# Nanobody variants against a putative small secreted protein from Bacillaceae

The surface covered by the nanobody lay mainly along the strands of its target, a putative small secreted protein from Bacillaceae. It offered a tryptophan side chain, accessible backbone groups and a border of polar and charged residues. All structures and binding effects described here came from computation, not experiment.

Target sequence: MSWRKFFIGVGVGFAAAYILNASLDKKMISSEKALALAKNAFKQSGPIVGSWIQTNPEKYEKDHFVYDVYKGGISRETEQYEFIIDAYTGKILETRKL

Starting nanobody: EVQLVESGGGLVQPGGSLTLSCAASGSTFSSYNMAWYRQAPGKKRELVAGIRKNGNQAYMDSVKGRFTISRDNAKNSVYLQMNSLRAEDTAVYYCTAITSDSFWPSASGYWGQGTLVTVSS

Predicted starting complex, target first:
């Protein structure tokens, strides 16, 4: 195998891993943005009368993986929910009705 | 078991400031997650701000940037600094404490008797 073929293969694999790693290490979304994303998701199924989110992320283990997350909540007129949202991707990992 | 006593409520004009205090006695304060709830007349109690035993804070959206929760484990106290007060902030404010692994204090926690905050011209 030539040195160029090796470099190209390593470079492509490294670039893909680097891009993924750089996305994961770049920076967390703010708690304000995380709350906005959660509110948008919850508004799809009804109006919101209140919401809250923790200021700083914390570690959360799910399915043998450790995430950095924000925990928060959403209130409707008769219902309350807690959510756990990924601090890097903004994906809701868990929802619990209270 | 823990006993909670709120203080610092009063009458204040819109745009003004108040500091609420909550003194805890009884059990070990440092093991509790603490929060402030409020209840306006005819409304349900709502979470205003919370602070975990590890210091992590949370705020309801409408108070974020205006209110600050803090705790002092040496004084067994929790504080709520309220700035830029609005008429909609008028309520009885309750201090709460809970030891559960819940994200935030709930109805199963310990509650103070409340302190009235009135925001009016």
């Amino acid at each position: 195998m030539s040195w160029r073929k090796f470099f190209i293969g390593v470079g492509v694999g490294f670039a893909a891993a680097y891009i993924l790693n750089a996305s994961l290490d770049k920076k967390m979304i703010s708690s304000e943005k995380a709350l906005a994303l959660a509110k948008n998701a919850f508004k799809q199924s009804g109006p919101i009368v209140g919401s809250w989110i923790q200021t700083n992320p914390e570690k959360y283990e799910k399915d043998h993986f450790v995430y950095d997350v924000y925990k928060g909540g959403i209130s409707r007129e008769t219902e309350q929910y807690e959510f756990i949202i990924d601090a890097y991707t903004g994906k809701i990992l868990e929802t619990r009705k209270l | 078991e823990v006993q909670l006593v709120e203080s610092g409520g009063g009458l204040v004009q819109p745009g003004g400031s108040l500091t609420l205090s909550c003194a805890a006695s009884g059990s070990t304060f440092s093991s509790y997650n603490m929060a402030w709830y409020r209840q306006a007349p005819g409304k349900k109690r709502e979470l205003v701000a919370g602070i975990r035993k590890n210091g992590n804070q949370a705020y309801m959206d409408s108070v974020k940037g205006r209110f600050t929760i803090s705790r002092d484990n040496a004084k067994n106290s929790v504080y709520l600094q309220m700035n830029s007060l609005r008429a909609e902030d008028t309520a009885v404010y309750y201090c709460t404490a809970i030891t559960s692994d819940s994200f935030w204090p709930s109805a199963s926690g310990y509650w103070g008797q409340g302190t009235l905050v009135t925001v009016s011209s």

Residues were numbered sequentially along each chain, not by an antibody scheme. In the starting design, which served as the first lead, binder Leu47, Ala58 and Trp104 rested against target Trp52. Binder Asn56, Gln57 and Asp61 hydrogen-bonded to the target backbone, while binder Arg52 and Asp61 formed salt bridges with target Glu58 and Lys39, respectively. Every change was made in the binder.

## CDR2 and CDR3 around target Trp52

Round 1 changed asparagine 56 to tyrosine and gave a predicted loss. The asparagine had fitted against target Gln54 and Asn56, hydrogen-bonding to the latter's backbone. The variant could not be placed reliably, but a bulky ring probably could not reproduce that close polar fit.

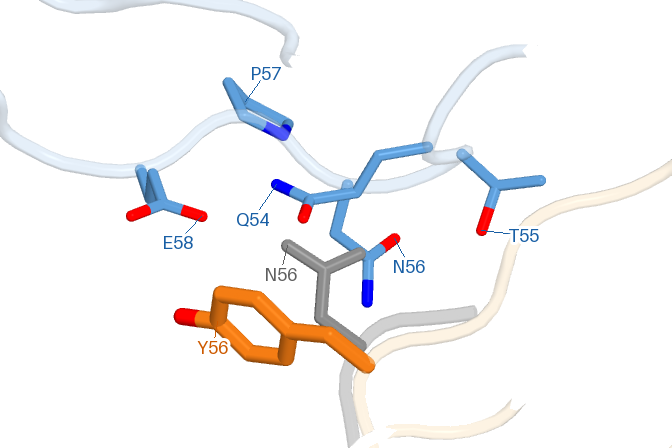
Asparagine 56 to tyrosine near target Gln54 and Asn56, with the old side chain gray, the new one orange and target residues blue. These views use one predicted model apiece and draw its polar contacts as dashes; the description keeps to bonds found in a majority of the models.

Round 2 combined alanine 58 to leucine, serine 102 to aspartate and tryptophan 104 to leucine, and ranked far worse. Binder Ala58 and Trp104 had both contacted target Trp52, while Ser102 had only grazed target Glu82 and Arg96. No dependable pose emerged. Crowding at position 58 and loss of the aromatic ring were both plausible causes.

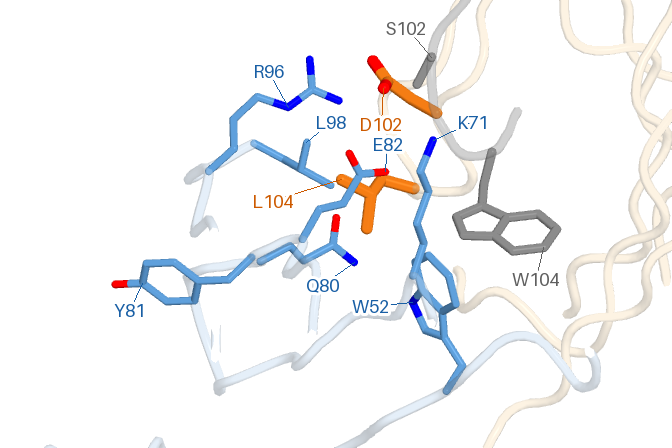
Tryptophan 104 to leucine and serine 102 to aspartate, laid onto the earlier pose near target Trp52, Glu82 and Arg96.

In round 3, phenylalanine 103 to tyrosine left predicted binding essentially unchanged. The phenylalanine had brushed target Glu82, whereas the tyrosine lay against target Trp52. That contact brought no evident advantage, and the change was not kept.

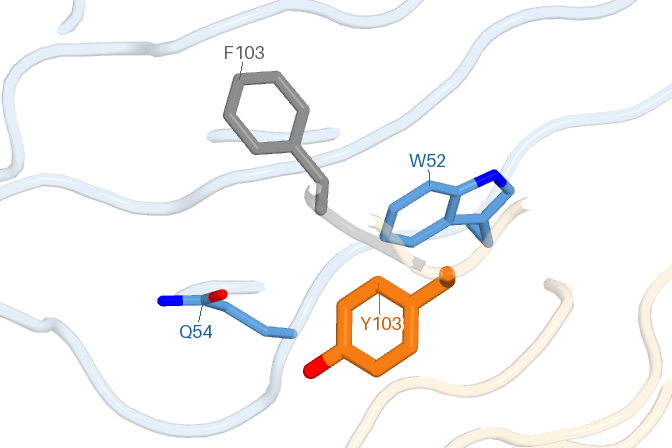
Phenylalanine 103 to tyrosine beside target Trp52 and Gln54, with the old binder laid onto the new pose.

Round 4 introduced lysine 53 to arginine, alanine 58 to glycine and tryptophan 104 to glycine, for a large predicted loss. Binder Lys53 had made no lasting contact, but the glycines removed side chains that had touched target Trp52. Lost packing and greater loop flexibility may explain why the variant had no clear placement.

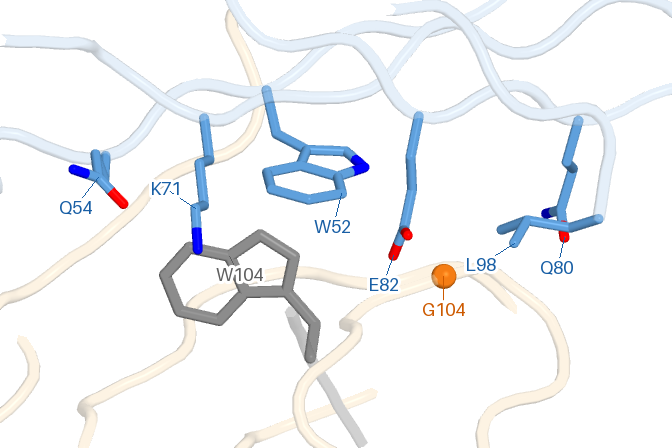
Tryptophan 104 to glycine, laid onto the earlier pose near target Trp52.

Changing tyrosine 59 to histidine in round 5 made little difference to the ranking. Either ring only skimmed target Ser51, Trp52 and Ile53, suggesting a minor role for this side chain. Binder Asn56 gained a hydrogen bond to the backbone of target Thr55, but the starting design remained the current lead.

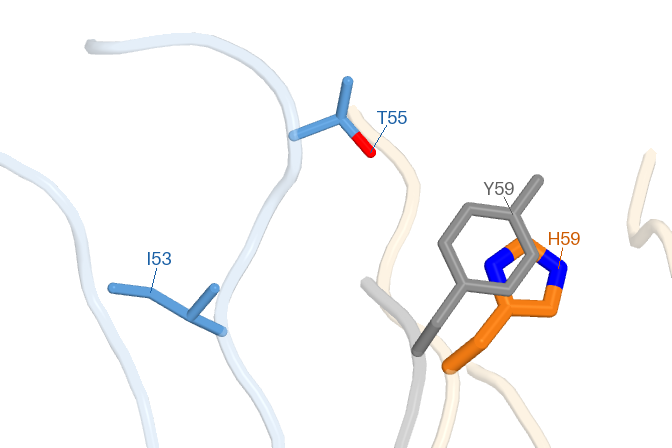
Tyrosine 59 to histidine beside target Ile53 and Thr55.

Round 6 changed asparagine 56 to proline, serine 102 to leucine and phenylalanine 103 to valine, and predicted binding was sharply reduced. The pose became uncertain. Proline lacked the amide with which binder Asn56 had reached the target backbone, although the CDR3 changes, at positions with only faint contacts, could also have contributed.

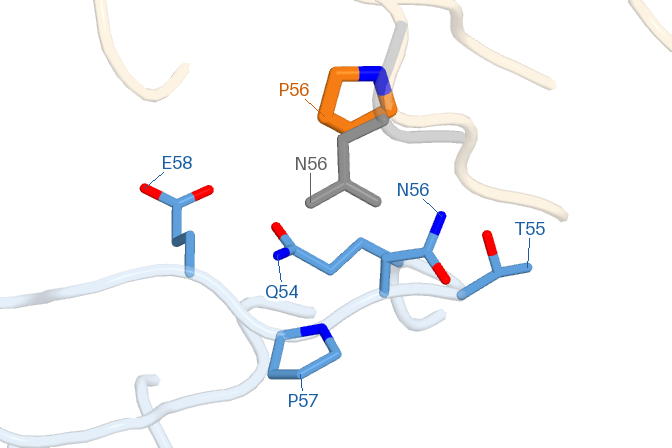
Asparagine 56 to proline near target Gln54, Thr55 and Asn56.

Round 7 paired asparagine 56 to tyrosine with tryptophan 104 to leucine, a combination expected to hurt greatly. It yielded no trustworthy pose. The loss exceeded that from the tyrosine alone, suggesting that leucine was a poor substitute for the broad ring against target Trp52.

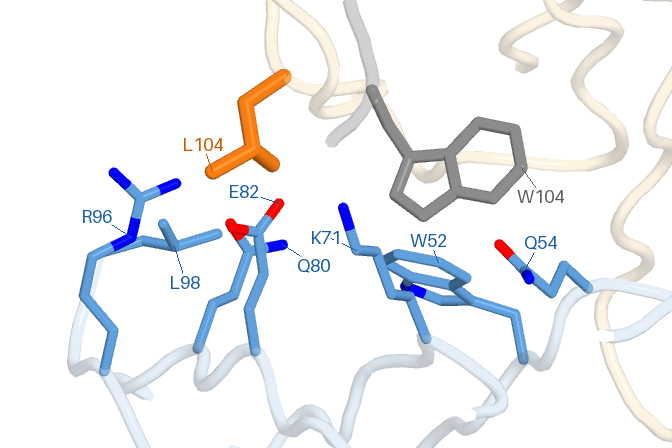
Tryptophan 104 to leucine, laid onto the earlier pose near target Trp52 and Gln54.

In round 8, asparagine 56 to serine, glutamine 57 to asparagine and tryptophan 104 to methionine together ranked worse. The original residues had contacted target Asn56, Thr55 and Trp52, respectively. The new contacts could not be established, but shorter polar groups and a flexible chain in place of a ring may have loosened the fit.

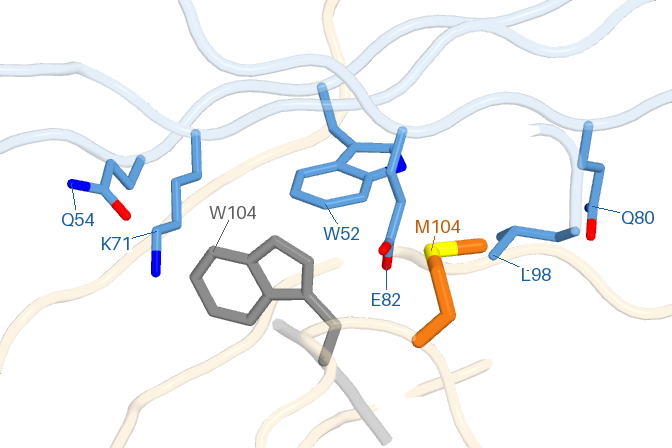
Tryptophan 104 to methionine, laid onto the earlier pose near target Trp52 and Glu82.

Round 9 made the changes phenylalanine 103 to glycine and tryptophan 104 to phenylalanine, and predicted binding was reduced. The former residue had lightly touched target Glu82, and the latter had leaned on target Trp52. Removing one ring and shrinking its neighbour may have left CDR3 poorly supported in this design, which had no reliable pose.

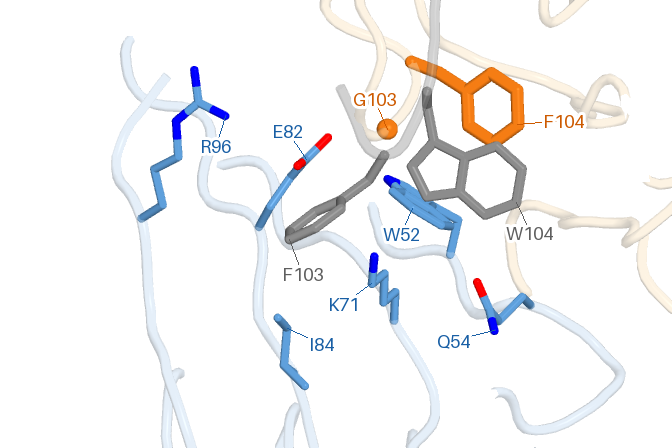
Tryptophan 104 to phenylalanine and phenylalanine 103 to glycine near target Trp52, Glu82 and Ile84.

Arginine 52 to tyrosine, asparagine 56 to tyrosine and phenylalanine 103 to leucine produced a large predicted loss in round 10. The variant repeated the unfavourable Tyr56 and gave up the charge that had paired with target Glu58. Its placement was unresolved, and the extra loss could not be assigned to either added change.

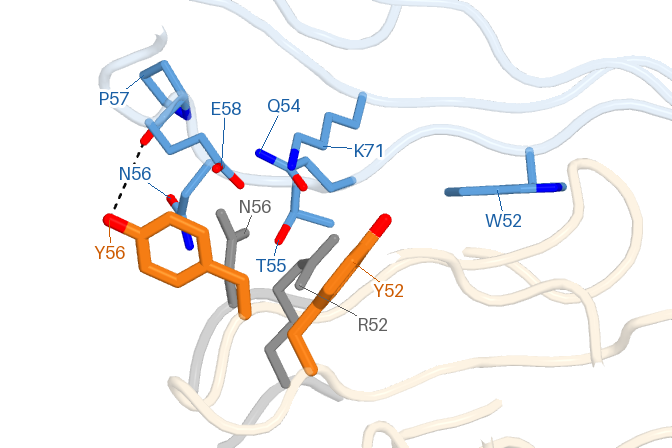
Asparagine 56 to tyrosine and arginine 52 to tyrosine near target Asn56, Glu58 and Lys71.

Round 11 tested tryptophan 104 to phenylalanine alone, and predicted binding was about the same. The smaller ring still met target Trp52, so an aromatic face appeared sufficient. This implicated the added glycine in the loss of round 9. None of the changes so far was carried forward.

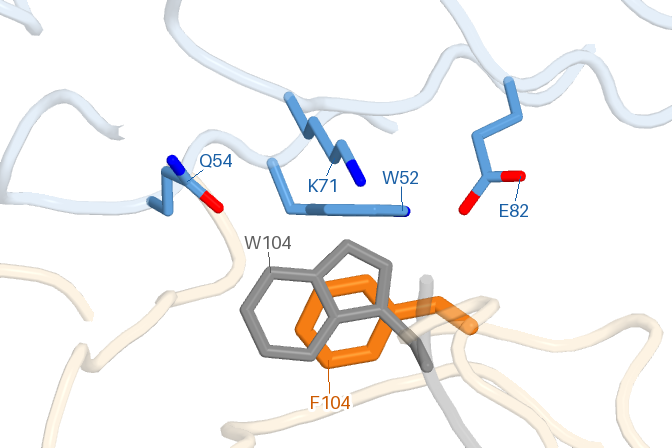
Tryptophan 104 to phenylalanine beside target Trp52.

## CDR2 along target Thr55

Round 12 combined arginine 52 to tyrosine, glutamine 57 to tyrosine and tyrosine 59 to valine, and ranked roughly level with the current lead. Binder Tyr52 traded the salt bridge for packing against target Gln54, and Tyr57 kept the backbone hydrogen bonds to target Thr55 while also resting on it. Binder Val59 remained peripheral, and Met60 gained contact with target Gly50 and Trp52. Gains and losses may have cancelled, and the set was not retained.

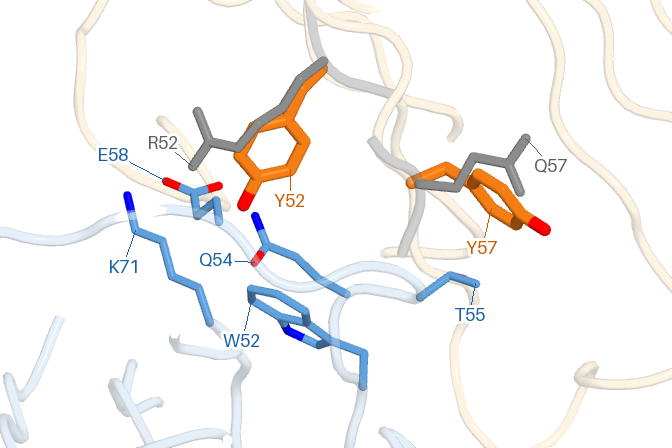
Glutamine 57 to tyrosine and arginine 52 to tyrosine near target Gln54, Thr55 and Glu58.

Round 13 changed glutamine 57 to proline and gave a predicted gain. Proline preserved the backbone hydrogen bonds to target Thr55 and added packing against it. Tyrosine had made similar contacts in round 12 without a net benefit, so proline's advantage may have come from holding the backbone in a suitable shape. This variant became the current lead.

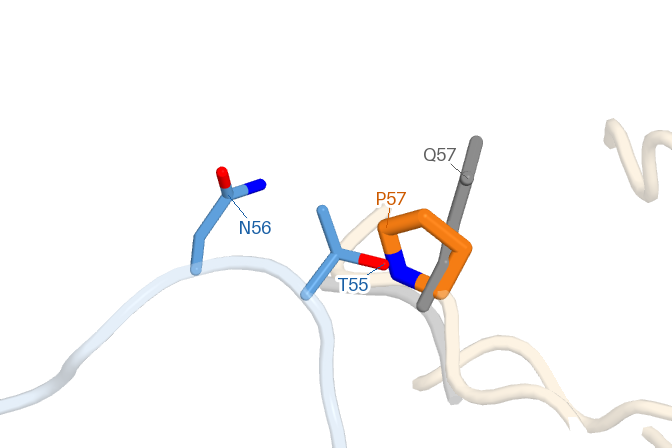
Glutamine 57 to proline beside target Thr55 and Asn56.

## The loops facing target Trp52, Glu82 and Leu98

In round 14, arginine 52 to tyrosine, phenylalanine 103 to glycine and tryptophan 104 to phenylalanine improved predicted binding, and all were kept. Binder Arg52 had paired with target Glu58 but sat near the like charge of target Lys71. Tyr52 instead lay against target Gln54 and Lys71 and hydrogen-bonded to target Glu82. Binder position 103 exchanged its packing on target Trp52, present in the Pro57 design, for a backbone hydrogen bond to Glu82. Binder Phe104 stayed on Trp52 but lost the tryptophan's contacts with target Gln80 and Leu98.

The same CDR3 pair had ranked worse in round 9. Its effect therefore seemed to depend on binder Pro57, Tyr52 or both, perhaps helped by relief of the charge repulsion.

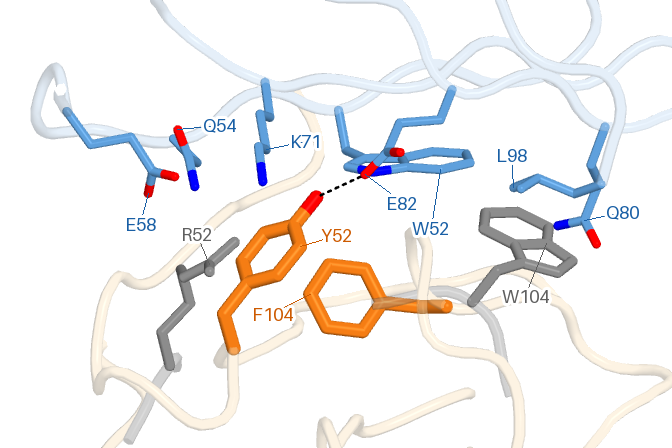
Tryptophan 104 to phenylalanine and arginine 52 to tyrosine near target Trp52, Lys71 and Glu82.

Round 15 introduced proline 105 to leucine, serine 108 to glutamate and glycine 109 to alanine, and ranked far worse. The proline had touched target Leu98, and leucine reached target Trp52 and Gln80 as well. Binder positions 108 and 109 made no stable contact before or after. Elsewhere, binder Tyr52 lost its contacts with target Lys71 and Glu82, and binder Tyr37 lost a hydrogen bond to Gln80. An altered loop shape was possible, but the contacts did not clearly explain so large a loss. The current lead stood.

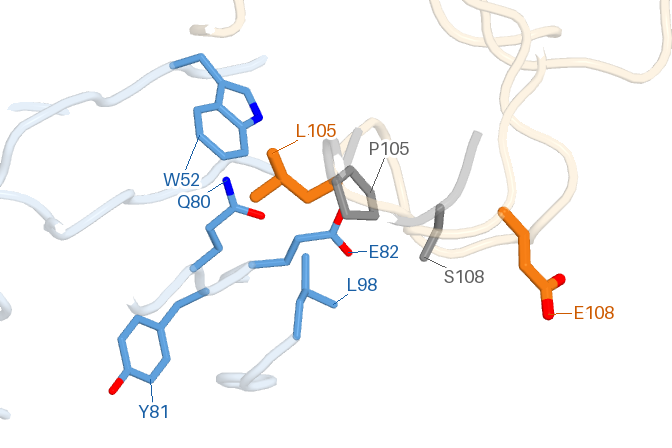
Proline 105 to leucine and serine 108 to glutamate, with target Trp52, Gln80 and Leu98.

Round 16 paired asparagine 54 to serine with proline 105 to leucine, a combination expected to help, and both were retained. Binder Ser54 gave up the asparagine's hydrogen bond to target Glu58, while Leu105 packed against target Trp52 where proline had met Leu98. Nearby polar contacts shifted, with binder Asn56 gaining a hydrogen bond to target Asn56 and binder Lys44 exchanging a salt bridge with target Glu77 for a bond to its backbone. Better hydrophobic cover of Trp52 was a plausible cause, though neither change was tested alone. The result also suggested that the loss in round 15 involved position 108 or 109.

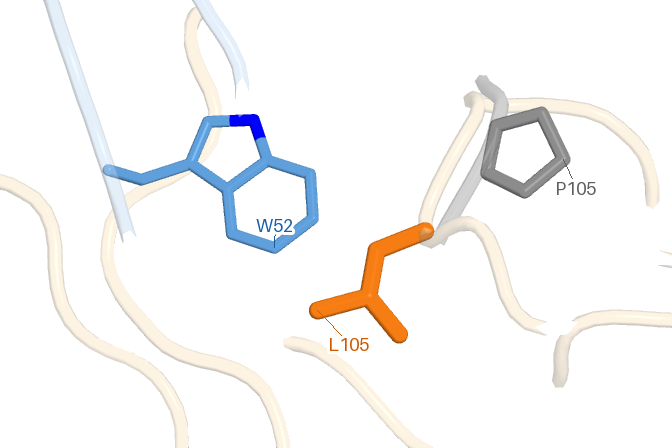
Proline 105 to leucine beside target Trp52, with the old binder laid onto the new pose.

## The whole interface

The design from round 16 was the best overall, ranking far better than the start with a confidently predicted interface. It carried Tyr52, Ser54, Pro57, Gly103, Phe104 and Leu105.

Final nanobody: EVQLVESGGGLVQPGGSLTLSCAASGSTFSSYNMAWYRQAPGKKRELVAGIYKSGNPAYMDSVKGRFTISRDNAKNSVYLQMNSLRAEDTAVYYCTAITSDSGFLSASGYWGQGTLVTVSS

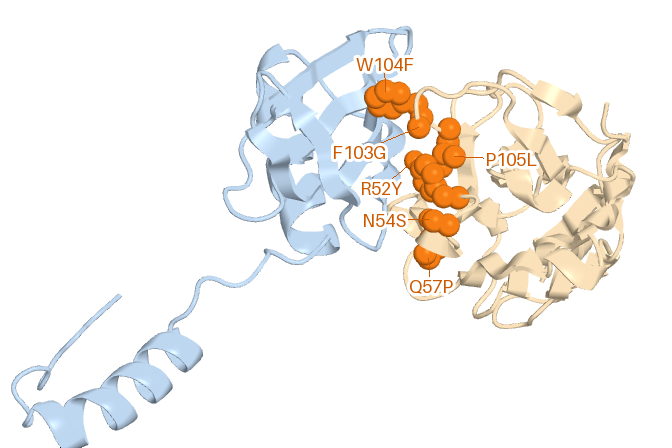
The whole final complex, with the target pale blue, the binder pale orange and side chains that differ from the start as orange spheres.

The predictions favoured a binder that surrounded target Trp52 with nonpolar side chains, here Leu47, Ala58 and Leu105. They also favoured an aromatic residue at binder position 104, which ended against target Glu82 and Ile84. Backbone pairing ran alongside this patch, from binder Pro57, Tyr59 and Asp61 to target Thr55, Ile53 and Ser51. In CDR2, the preferred combination was a rigid proline at 57, a compact amide at 56 and an uncharged tyrosine at 52 against target Gln54. At the edge, binder Asp61 and Lys64 complemented the charges of target Lys39 and Glu32.

The predictions argued against tyrosine at binder position 56 and nonaromatic residues at 104. More tentatively, because the changes came in groups, they disfavoured other replacements of Asn56, resizing Ala58, and combining Glu108 with Ala109. Glycine at 103 was favoured only in designs that also carried Tyr52 and Pro57.